Q: What is the target, and where does the binder sit on it?

A: It is pseudoazurin, a copper-containing electron carrier from Pseudomonadota. The site is a patch of loops rich in methionine. Everything said here about binding, structures and outcomes alike, comes from computed predictions rather than measurement.

Q: Here is the target: MKKLALTLLITLFALTAFSEEHTVKMLNAGKEGMMVFEPAVLSIKKGDTVKFIATDMSHNSSSVEGMIPDGAEPWIGGLSQNVEVTLTKEGVYVYQCTPHNMMAMIGVIKVESSANLMQVKQKAESYKKTFLMNQERLDNYLSQI

And here is the starting minibinder, 63 residues long: MKEKEKRRRRIKKEIRRIAKKVLKKSDNPYIRQFAKDMLELADSEKMSDEEVEEFLEALKKLQ

Structure prediction before any mutation:
């Protein structure tokens, strides 16, 4: 009985999920062009953390209303500040650098699945109208998940 | 080569001119930030020739 109880305890401890931390840089210039998050497309597991790093100044990371899973917590990062978000709801999240929205400084995170992708694509049609440049960037990112 | 460089310099000059006009005209903080960034980028060599053209066209929409 004691050996079985110890085995069960070790098994329960091993079932604790390990969350992963992912880093996203906020850049004036990167591989995709000007005003980019790198990586701009990220697939993660439930409970993982995304750390947005203010590598260049005057950027933030904020979730886009209506373009995150239902029931997910939105975030609004401070300008020129690092911000961490832990994502526990499955689905697709679109986020932006708020002051650079018109340049399509945006990114996409998939947590496990893309169940809400149709809703995100529908909202994206009106959201893209705020872009003055890089009009295809969001569609390109959404095609990768 | 010389023609491309002259065009690039002319476009950067126009970017600066319009961005300063936008900053005098607009109270919208996001439009103002876009214009400030255009001034900073125009003084750098970080933009591609294609980006320089695209940024000018975006600024013209804000005049």
């Amino acid at each position: 009985m004691k050996k079985l109880a110890l085995t069960l305890l070790i098994t329960l401890f091993a079932l604790t999920a390990f969350s992963e931390e992912h880093t996203v840089k906020m850049l004036n210039a990167g591989k995709e062009g000007m005003m980019v998050f790198e990586p701009a497309v990220l697939s993660i597991k439930k409970g993982d953390t995304v750390k947005f790093i203010a590598t260049d100044m005057s950027h933030n990371s904020s979730s886009v209303e209506g373009m995150i899973p239902d029931g997910a917590e939105p975030w609004i990062g401070g300008l020129s500040q690092n911000v961490e978000v832990t994502l526990t709801k499955e689905g697709v999240y679109v986020y932006q650098c708020t002051p650079h929205n018109m340049m399509a400084m945006i990114g996409v995170i998939k947590v496990e699945s893309s169940a809400n992708l149709m809703q995100v694509k529908q909202k994206a049609e009106s959201y893209k109208k705020t872009f003055l440049m890089n009009q295809e960037r969001l569609d390109n990112y959404l095609s990768q998940i | 080569m010389k023609e491309k460089e002259k065009r690039r310099r002319r476009i950067k000059k126009e970017i600066r001119r319009i961005a300063k006009k936008v900053l005098k005209k607009s109270d919208n903080p996001y439009i103002r930030q876009f214009a400030k960034d255009m001034l900073e980028l125009a003084d750098s060599e970080k933009m591609s020739d294609e980006e320089v053209e695209e940024f000018l066209e975006a600024l013209k929409k804000l005049q």

How do they meet?

A: The binder's second helix lies against target residues including Pro99, His100, Met102 and Met103. Its third helix reaches target Met34, Leu132 and Met133.

Q: What comes of swapping binder Met38 to Ala, Glu54 to Asn and Phe55 to His?

A: The design is inferior by the score, so the start is kept. Met38 rested on target Met103, Glu54 hydrogen-bonded to the backbone of target Asn134, and Phe55 lay against target Met34, Met103 and Met133. No reliable placement is now predicted, perhaps because nonpolar surface is lost.

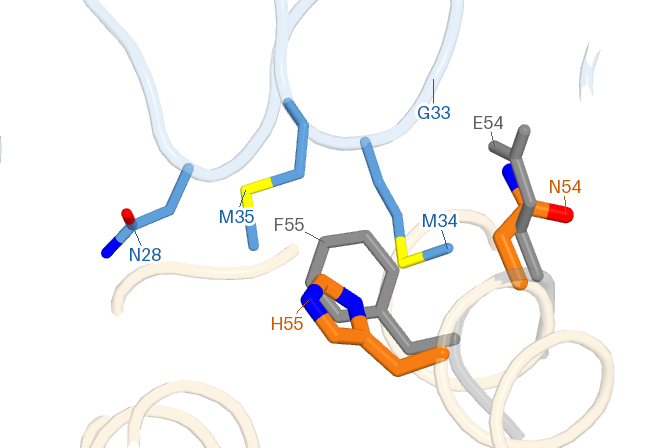
Binder Phe55 to His and Glu54 to Asn, with the old binder overlaid on the new pose, old side chains gray, new ones orange, and target Asn28, Gly33, Met34 and Met35 blue. Dashes in these pictures mark polar contacts in a single prediction; the text goes by what most predictions agree on, which may be fewer bonds.

Q: What about Gln33 to Glu, Phe34 to Lys and Met38 to Leu in the binder's second helix?

A: This also scores as inferior and is dropped. Gln33 touched target Pro99, while Phe34 and Met38 between them covered target Met102 and Met103. The pose becomes uncertain. Charges may suit this nonpolar patch poorly, though no swap is isolated.

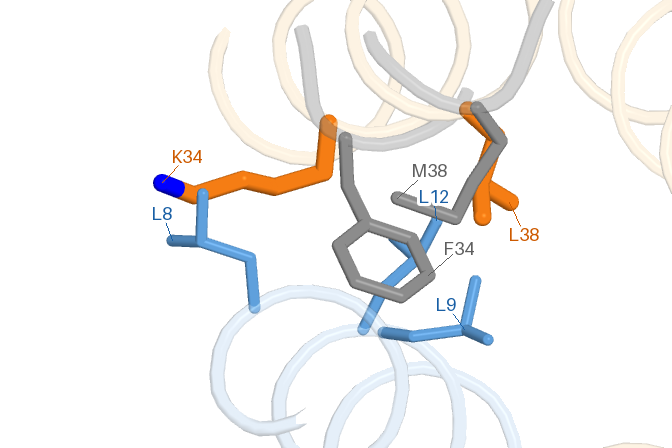
Binder Phe34 to Lys and Met38 to Leu, old binder overlaid on the new pose, with target Leu8, Leu9 and Leu12.

Q: And binder Asn28 to Asp with Asp37 to Ser?

A: The score is about level, so neither is adopted. Position 28, in a loop, has no lasting target contact either way. Ser37 loses aspartate's packing against target Met35 and His100 but keeps the hydrogen bond to His100, suggesting that a small polar group can suffice.

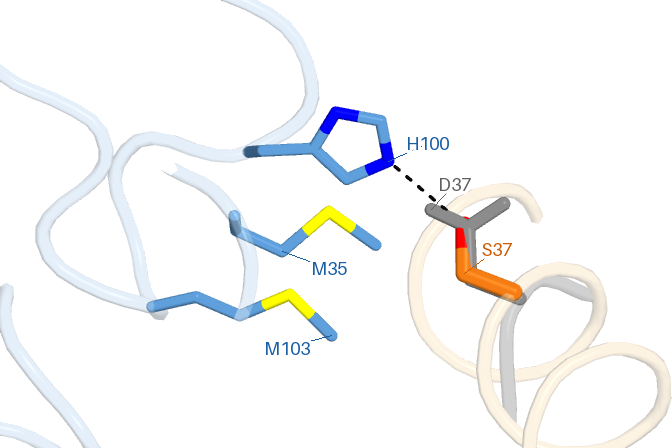
Binder Asp37 to Ser beside target Met35, His100 and Met103.

Q: How does binder Phe55 to Ile fare alone?

A: It roughly ties with the start, and Phe55 stays. Isoleucine still meets target Met34 and Met133 but misses Met103, while binder Ala58 gains target Met133. A smaller hydrophobic side chain seems adequate here.

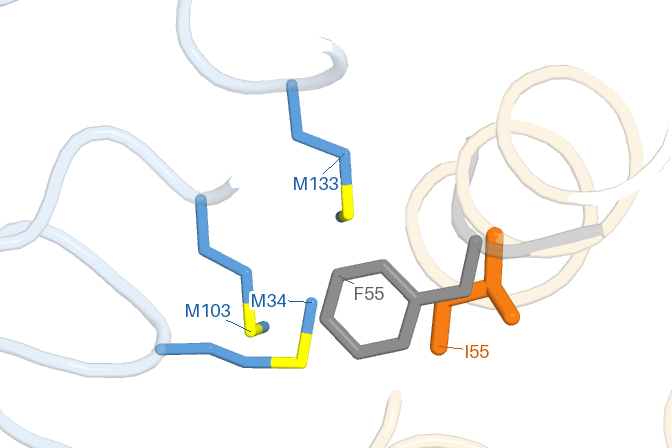
Binder Phe55 to Ile among target Met34, Met103 and Met133.

Q: What of binder Phe34 to Leu, Asp37 to Thr and Glu51 to Leu?

A: By the score it is inferior, and it is set aside. Phe34 covered target Met102 and Met103, Asp37 bonded to target His100, and Glu51 leaned on target Met34. Without a trustworthy new pose, the contacts cannot show which change matters.

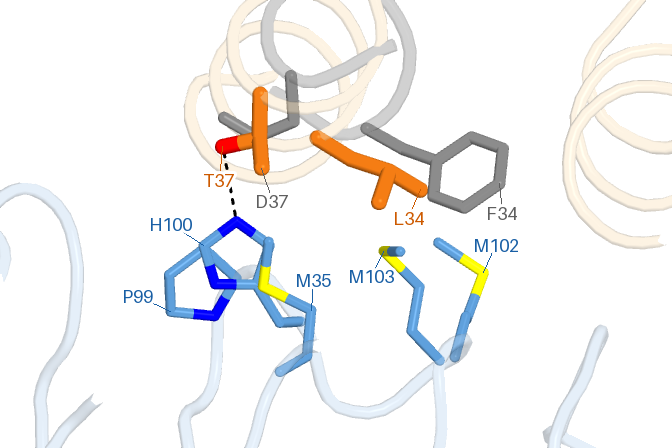
Binder Phe34 to Leu and Asp37 to Thr near target Met35, His100, Met102 and Met103.

Q: And binder Leu41 to Ile?

A: The score hardly moves, so Leu41 remains. Both isomers reach from the second helix to target Met34, which apparently accepts either shape.

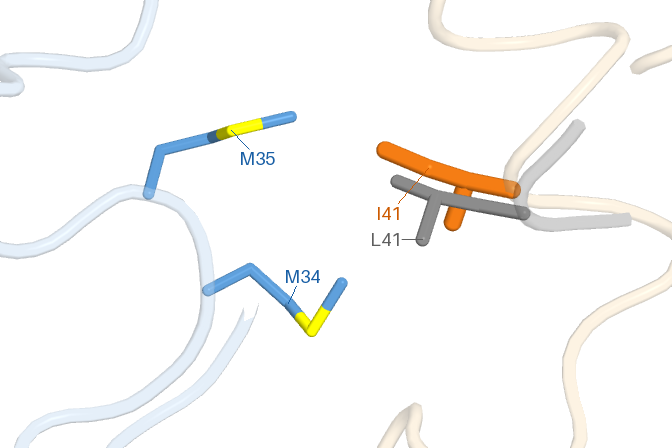
Binder Leu41 to Ile beside target Met34 and Met35.

Q: What happens with binder Ile31 to Leu, Glu54 to Met and Ala58 to Trp?

A: The result is inferior by the score and is not kept. The old residues touched target Met102, Met133 and Leu132, respectively, and the new ones cannot be placed with confidence. Tryptophan may crowd the interface, and methionine cannot replace glutamate's hydrogen bond.

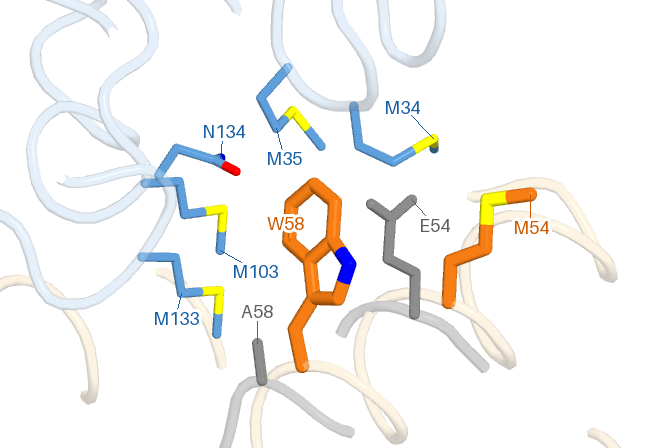
Binder Ala58 to Trp and Glu54 to Met, old binder overlaid on the new pose, with target Met34, Met103, Met133 and Asn134.

Q: How about binder Asp37 to Gln, Lys46 to Met and Glu54 to Tyr?

A: It scores as inferior, leaving the start in place. Asp37 and Glu54 hydrogen-bonded to target His100 and Asn134, while the loop residue Lys46 only grazed target Met34. Disturbing those bonds may be the cause, but the new arrangement is too uncertain to tell.

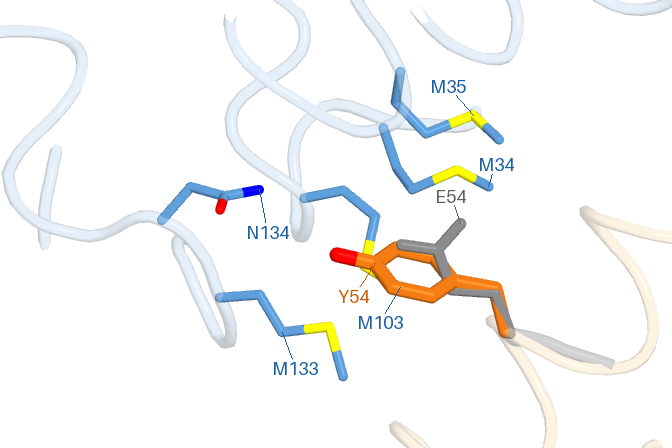
Binder Glu54 to Tyr, old binder overlaid on the new pose, with target Met34, Met103, Met133 and Asn134.

Q: And binder Phe34 to Trp, Glu54 to Phe and Phe55 to Ile?

A: Another inferior score, so none carries forward. All three original residues lay on target methionines, and no dependable pose remains. Since Ile55 alone is tolerated, suspicion falls on the bulkier ring at 34, the loss of Glu54, or the combination.

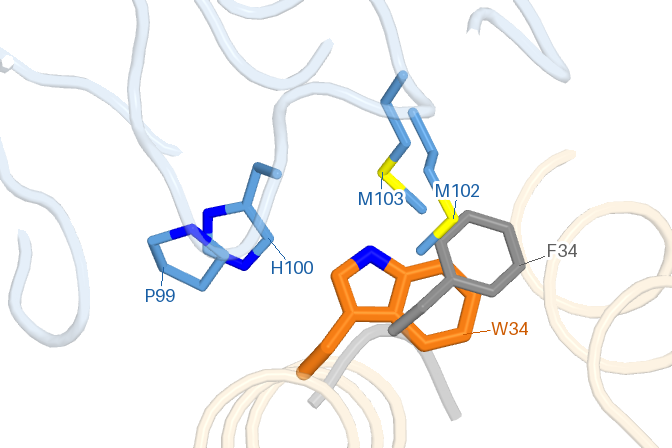
Binder Phe34 to Trp near target Pro99, His100, Met102 and Met103.

Q: What does binder Asp37 to Trp with Leu41 to Ile do?

A: The pair is inferior by the score and is discarded. Asp37 bonded to target His100 and Leu41 touched target Met34, but the binder's position is now unclear. Ile41 alone is neutral, which implicates tryptophan, probably too large for the spot beside that histidine.

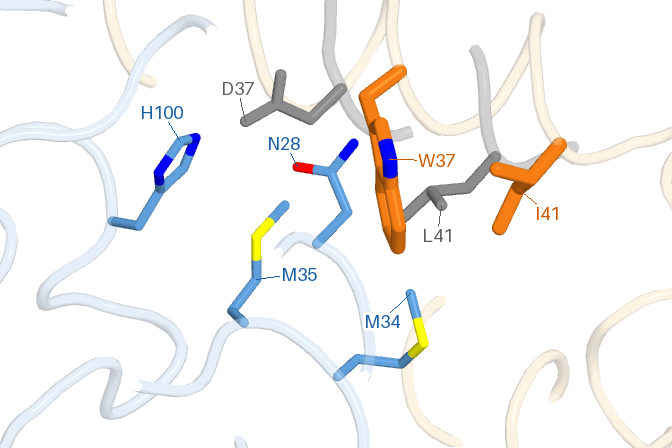
Binder Asp37 to Trp and Leu41 to Ile with target Asn28, Met34, Met35 and His100.

Q: What about binder Tyr30 to Arg and Phe34 to Val?

A: It scores about even with the start, which remains the best design so far. Arg30 trades tyrosine's packing on target Thr98 and Pro99 for a hydrogen bond to target Asn101. Val34 keeps target Met103, but both it and binder Ile31 lose target Met102. The new bond may offset the lost packing.

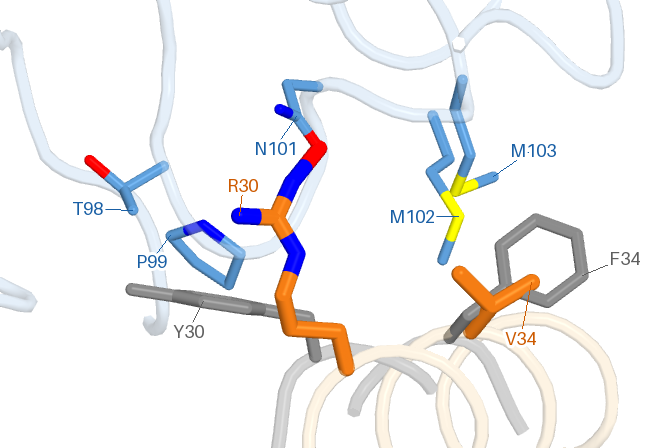
Binder Tyr30 to Arg and Phe34 to Val with target Thr98, Pro99, Asn101, Met102 and Met103.

Q: And binder Ala35 to Val?

A: This is superior by the score and becomes the best design so far. Neither residue steadily touches the target. Binder Met38 gains target Met133, while binder Asp37 loses target Met35 and binder Phe55 loses target Met34. Valine may adjust how the second helix sits, but the contacts do not clearly explain the gain.

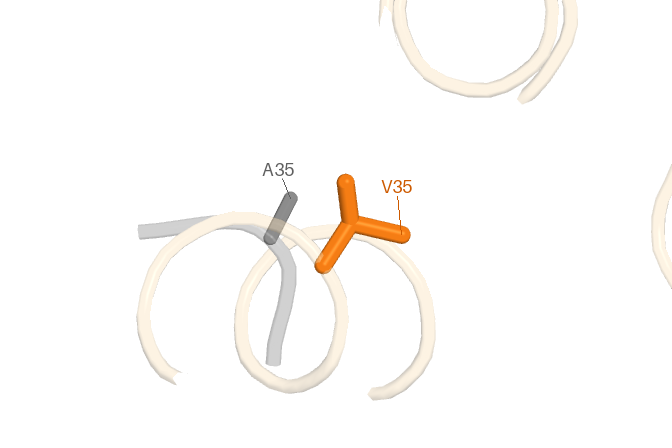
Binder Ala35 to Val, with no target residue near enough to draw.

Q: On that background, what of binder Phe34 to Met and Lys46 to Met?

A: The design scores as superior, and both swaps carry forward. Binder Phe34 had come to touch target Met102, Met103, Leu132 and Met133; methionine keeps the first two. Met46 brushes target Ala29 and Met34, where lysine had no stable contact. Binder Met38, Leu41 and Lys61 gain target Met35, Asn28 and Leu132, respectively. A flexible side chain may let its neighbours settle, though neither swap earns sole credit.

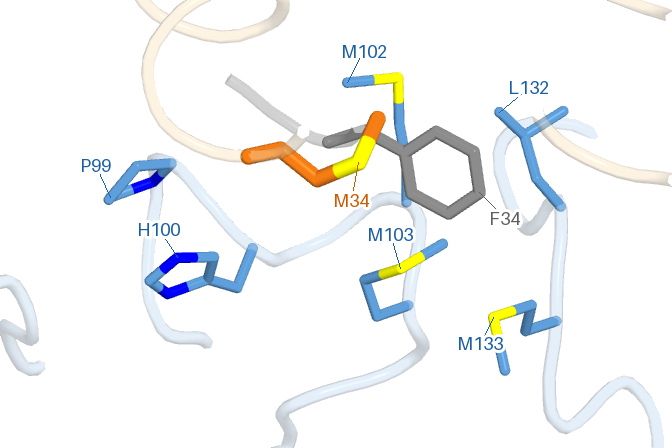
Binder Phe34 to Met among target Met102, Met103, Leu132 and Met133.

Q: How do binder Glu51 to Lys and Lys61 to Asn fare?

A: They are far inferior by the score and are dropped. Glu51 lay against target Met34 and hydrogen-bonded to its backbone, while Lys61 rested on target Leu132. No convincing pose survives. Reversing one charge and shortening the other side chain may loosen both ends of the third helix.

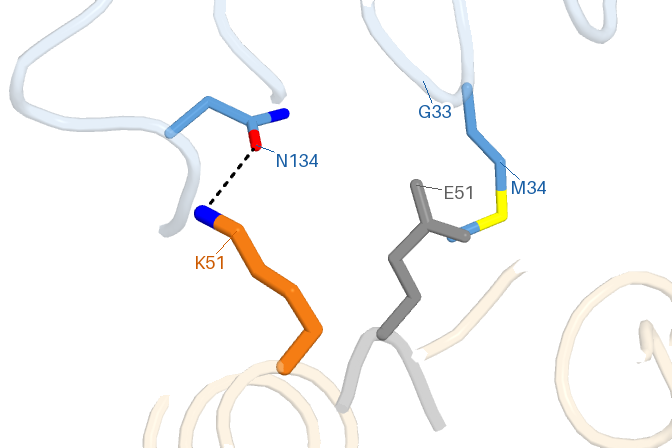
Binder Glu51 to Lys near target Gly33, Met34 and Asn134.

Q: And binder Gln33 to Thr with Glu51 to Asp?

A: Its score is inferior, so the best design so far stands. Position 33 still touches target Pro99. Asp51 still meets target Met34 but loses the backbone hydrogen bond, plausibly because it is shorter, although Thr33 may also contribute.

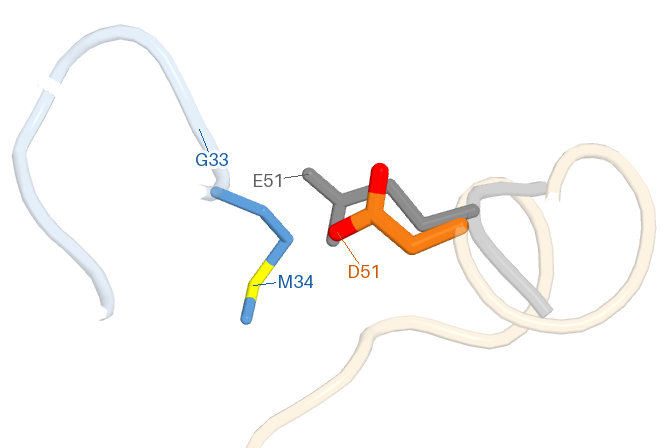
Binder Glu51 to Asp beside target Gly33 and Met34.

Q: What comes of binder Ile11 to Thr, Lys21 to Glu and Met46 to Lys?

A: The score marks it as superior, and all three are kept. Positions 11 and 21, in the first helix, have no steady target contact before or after, and restoring Lys46 removes a glancing one. Binder Met34 gains target Leu132, and binder Phe55 regains target Met34 and Met103. However, binder Met38 loses target Met35 and Met133, and binder Glu51 loses its hydrogen bond, so that bond seems dispensable. The contacts single out no cause.

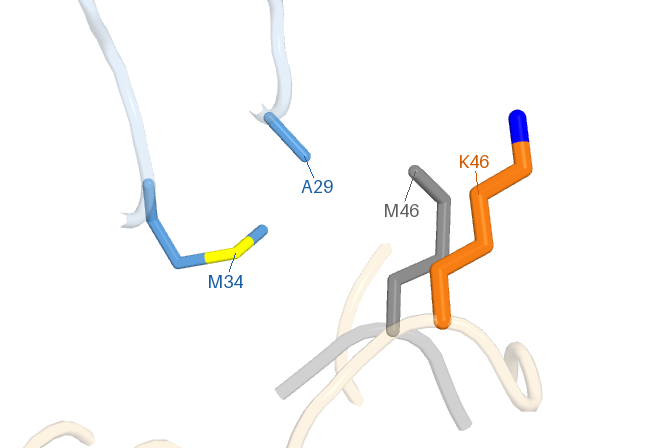
Binder Met46 to Lys near target Ala29 and Met34.

Q: What about binder Glu54 to Asp and Ala58 to Gly?

A: This design is far inferior by the score and is not retained. Asp54 keeps target Met133 and adds a bond to the backbone of target Asn134. Ala58 sat against target Leu132 and Met133, whereas glycine only skims Leu132. Binder Met38 and Glu51 regain contacts, but binder Leu41 loses target Asn28 and binder Phe55 loses target Met34 and Met103. Glycine may both thin the packing and destabilize the helix, though it is not tested alone.

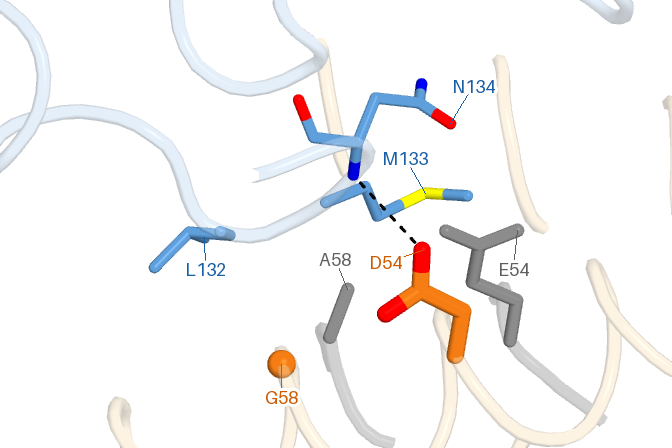
Binder Glu54 to Asp and Ala58 to Gly with target Leu132, Met133 and Asn134.

Q: And binder Arg9 to Glu with Glu45 to Pro?

A: It comes out superior by the score, and both swaps stay. Neither position holds a target contact before or after, so the interface offers no explanation. Proline may stiffen its loop, and glutamate may ease repulsion in the positively charged first helix.

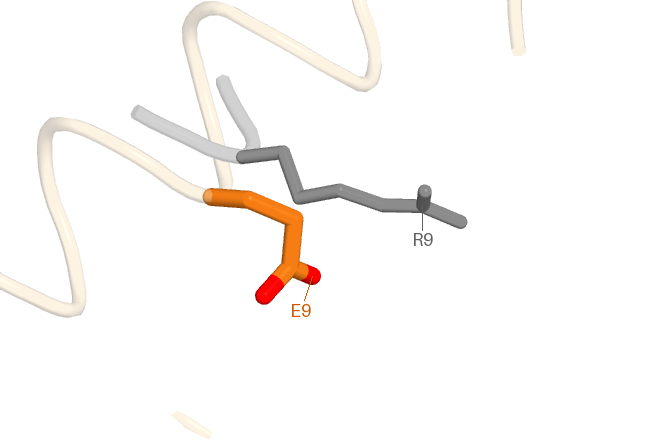
Binder Arg9 to Glu, with no target residue near enough to draw.

Q: Which design is best overall?

A: The one carrying Arg9 to Glu, Ile11 to Thr, Lys21 to Glu, Phe34 to Met, Ala35 to Val and Glu45 to Pro. It is far superior to the start by the score, and its interface is predicted with confidence.

Its sequence is: MKEKEKRRERTKKEIRRIAKEVLKKSDNPYIRQMVKDMLELADSPKMSDEEVEEFLEALKKLQ

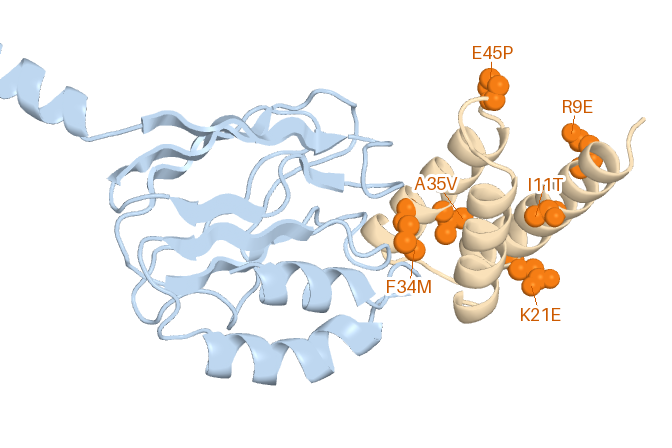
The whole final complex, target pale blue and binder pale orange, with side chains that differ from the start as orange spheres.

Q: What does this target want from a binder?

A: The predictions favor moderately sized nonpolar side chains over its methionines. Binder Met34 and Met38 cover the area around target Met103, while binder Leu41, Met47, Glu51 and Phe55 gather around target Met34. Isoleucine is tolerated at 41 or 55. Binder Tyr30 and Gln33 cover target Pro99, and binder Ala58, Lys61 and Leu62 meet target Leu132. Binder position 37 suits a small hydrogen-bonding partner for target His100, either aspartate or serine. Positions without direct contact also count, most clearly binder Val35.

The predictions disfavor tryptophan at binder position 37. Less certainly, since the swaps come in groups, they also argue against lysine or tryptophan at 34, glycine or tryptophan at 58, and replacing the glutamates at 51 and 54.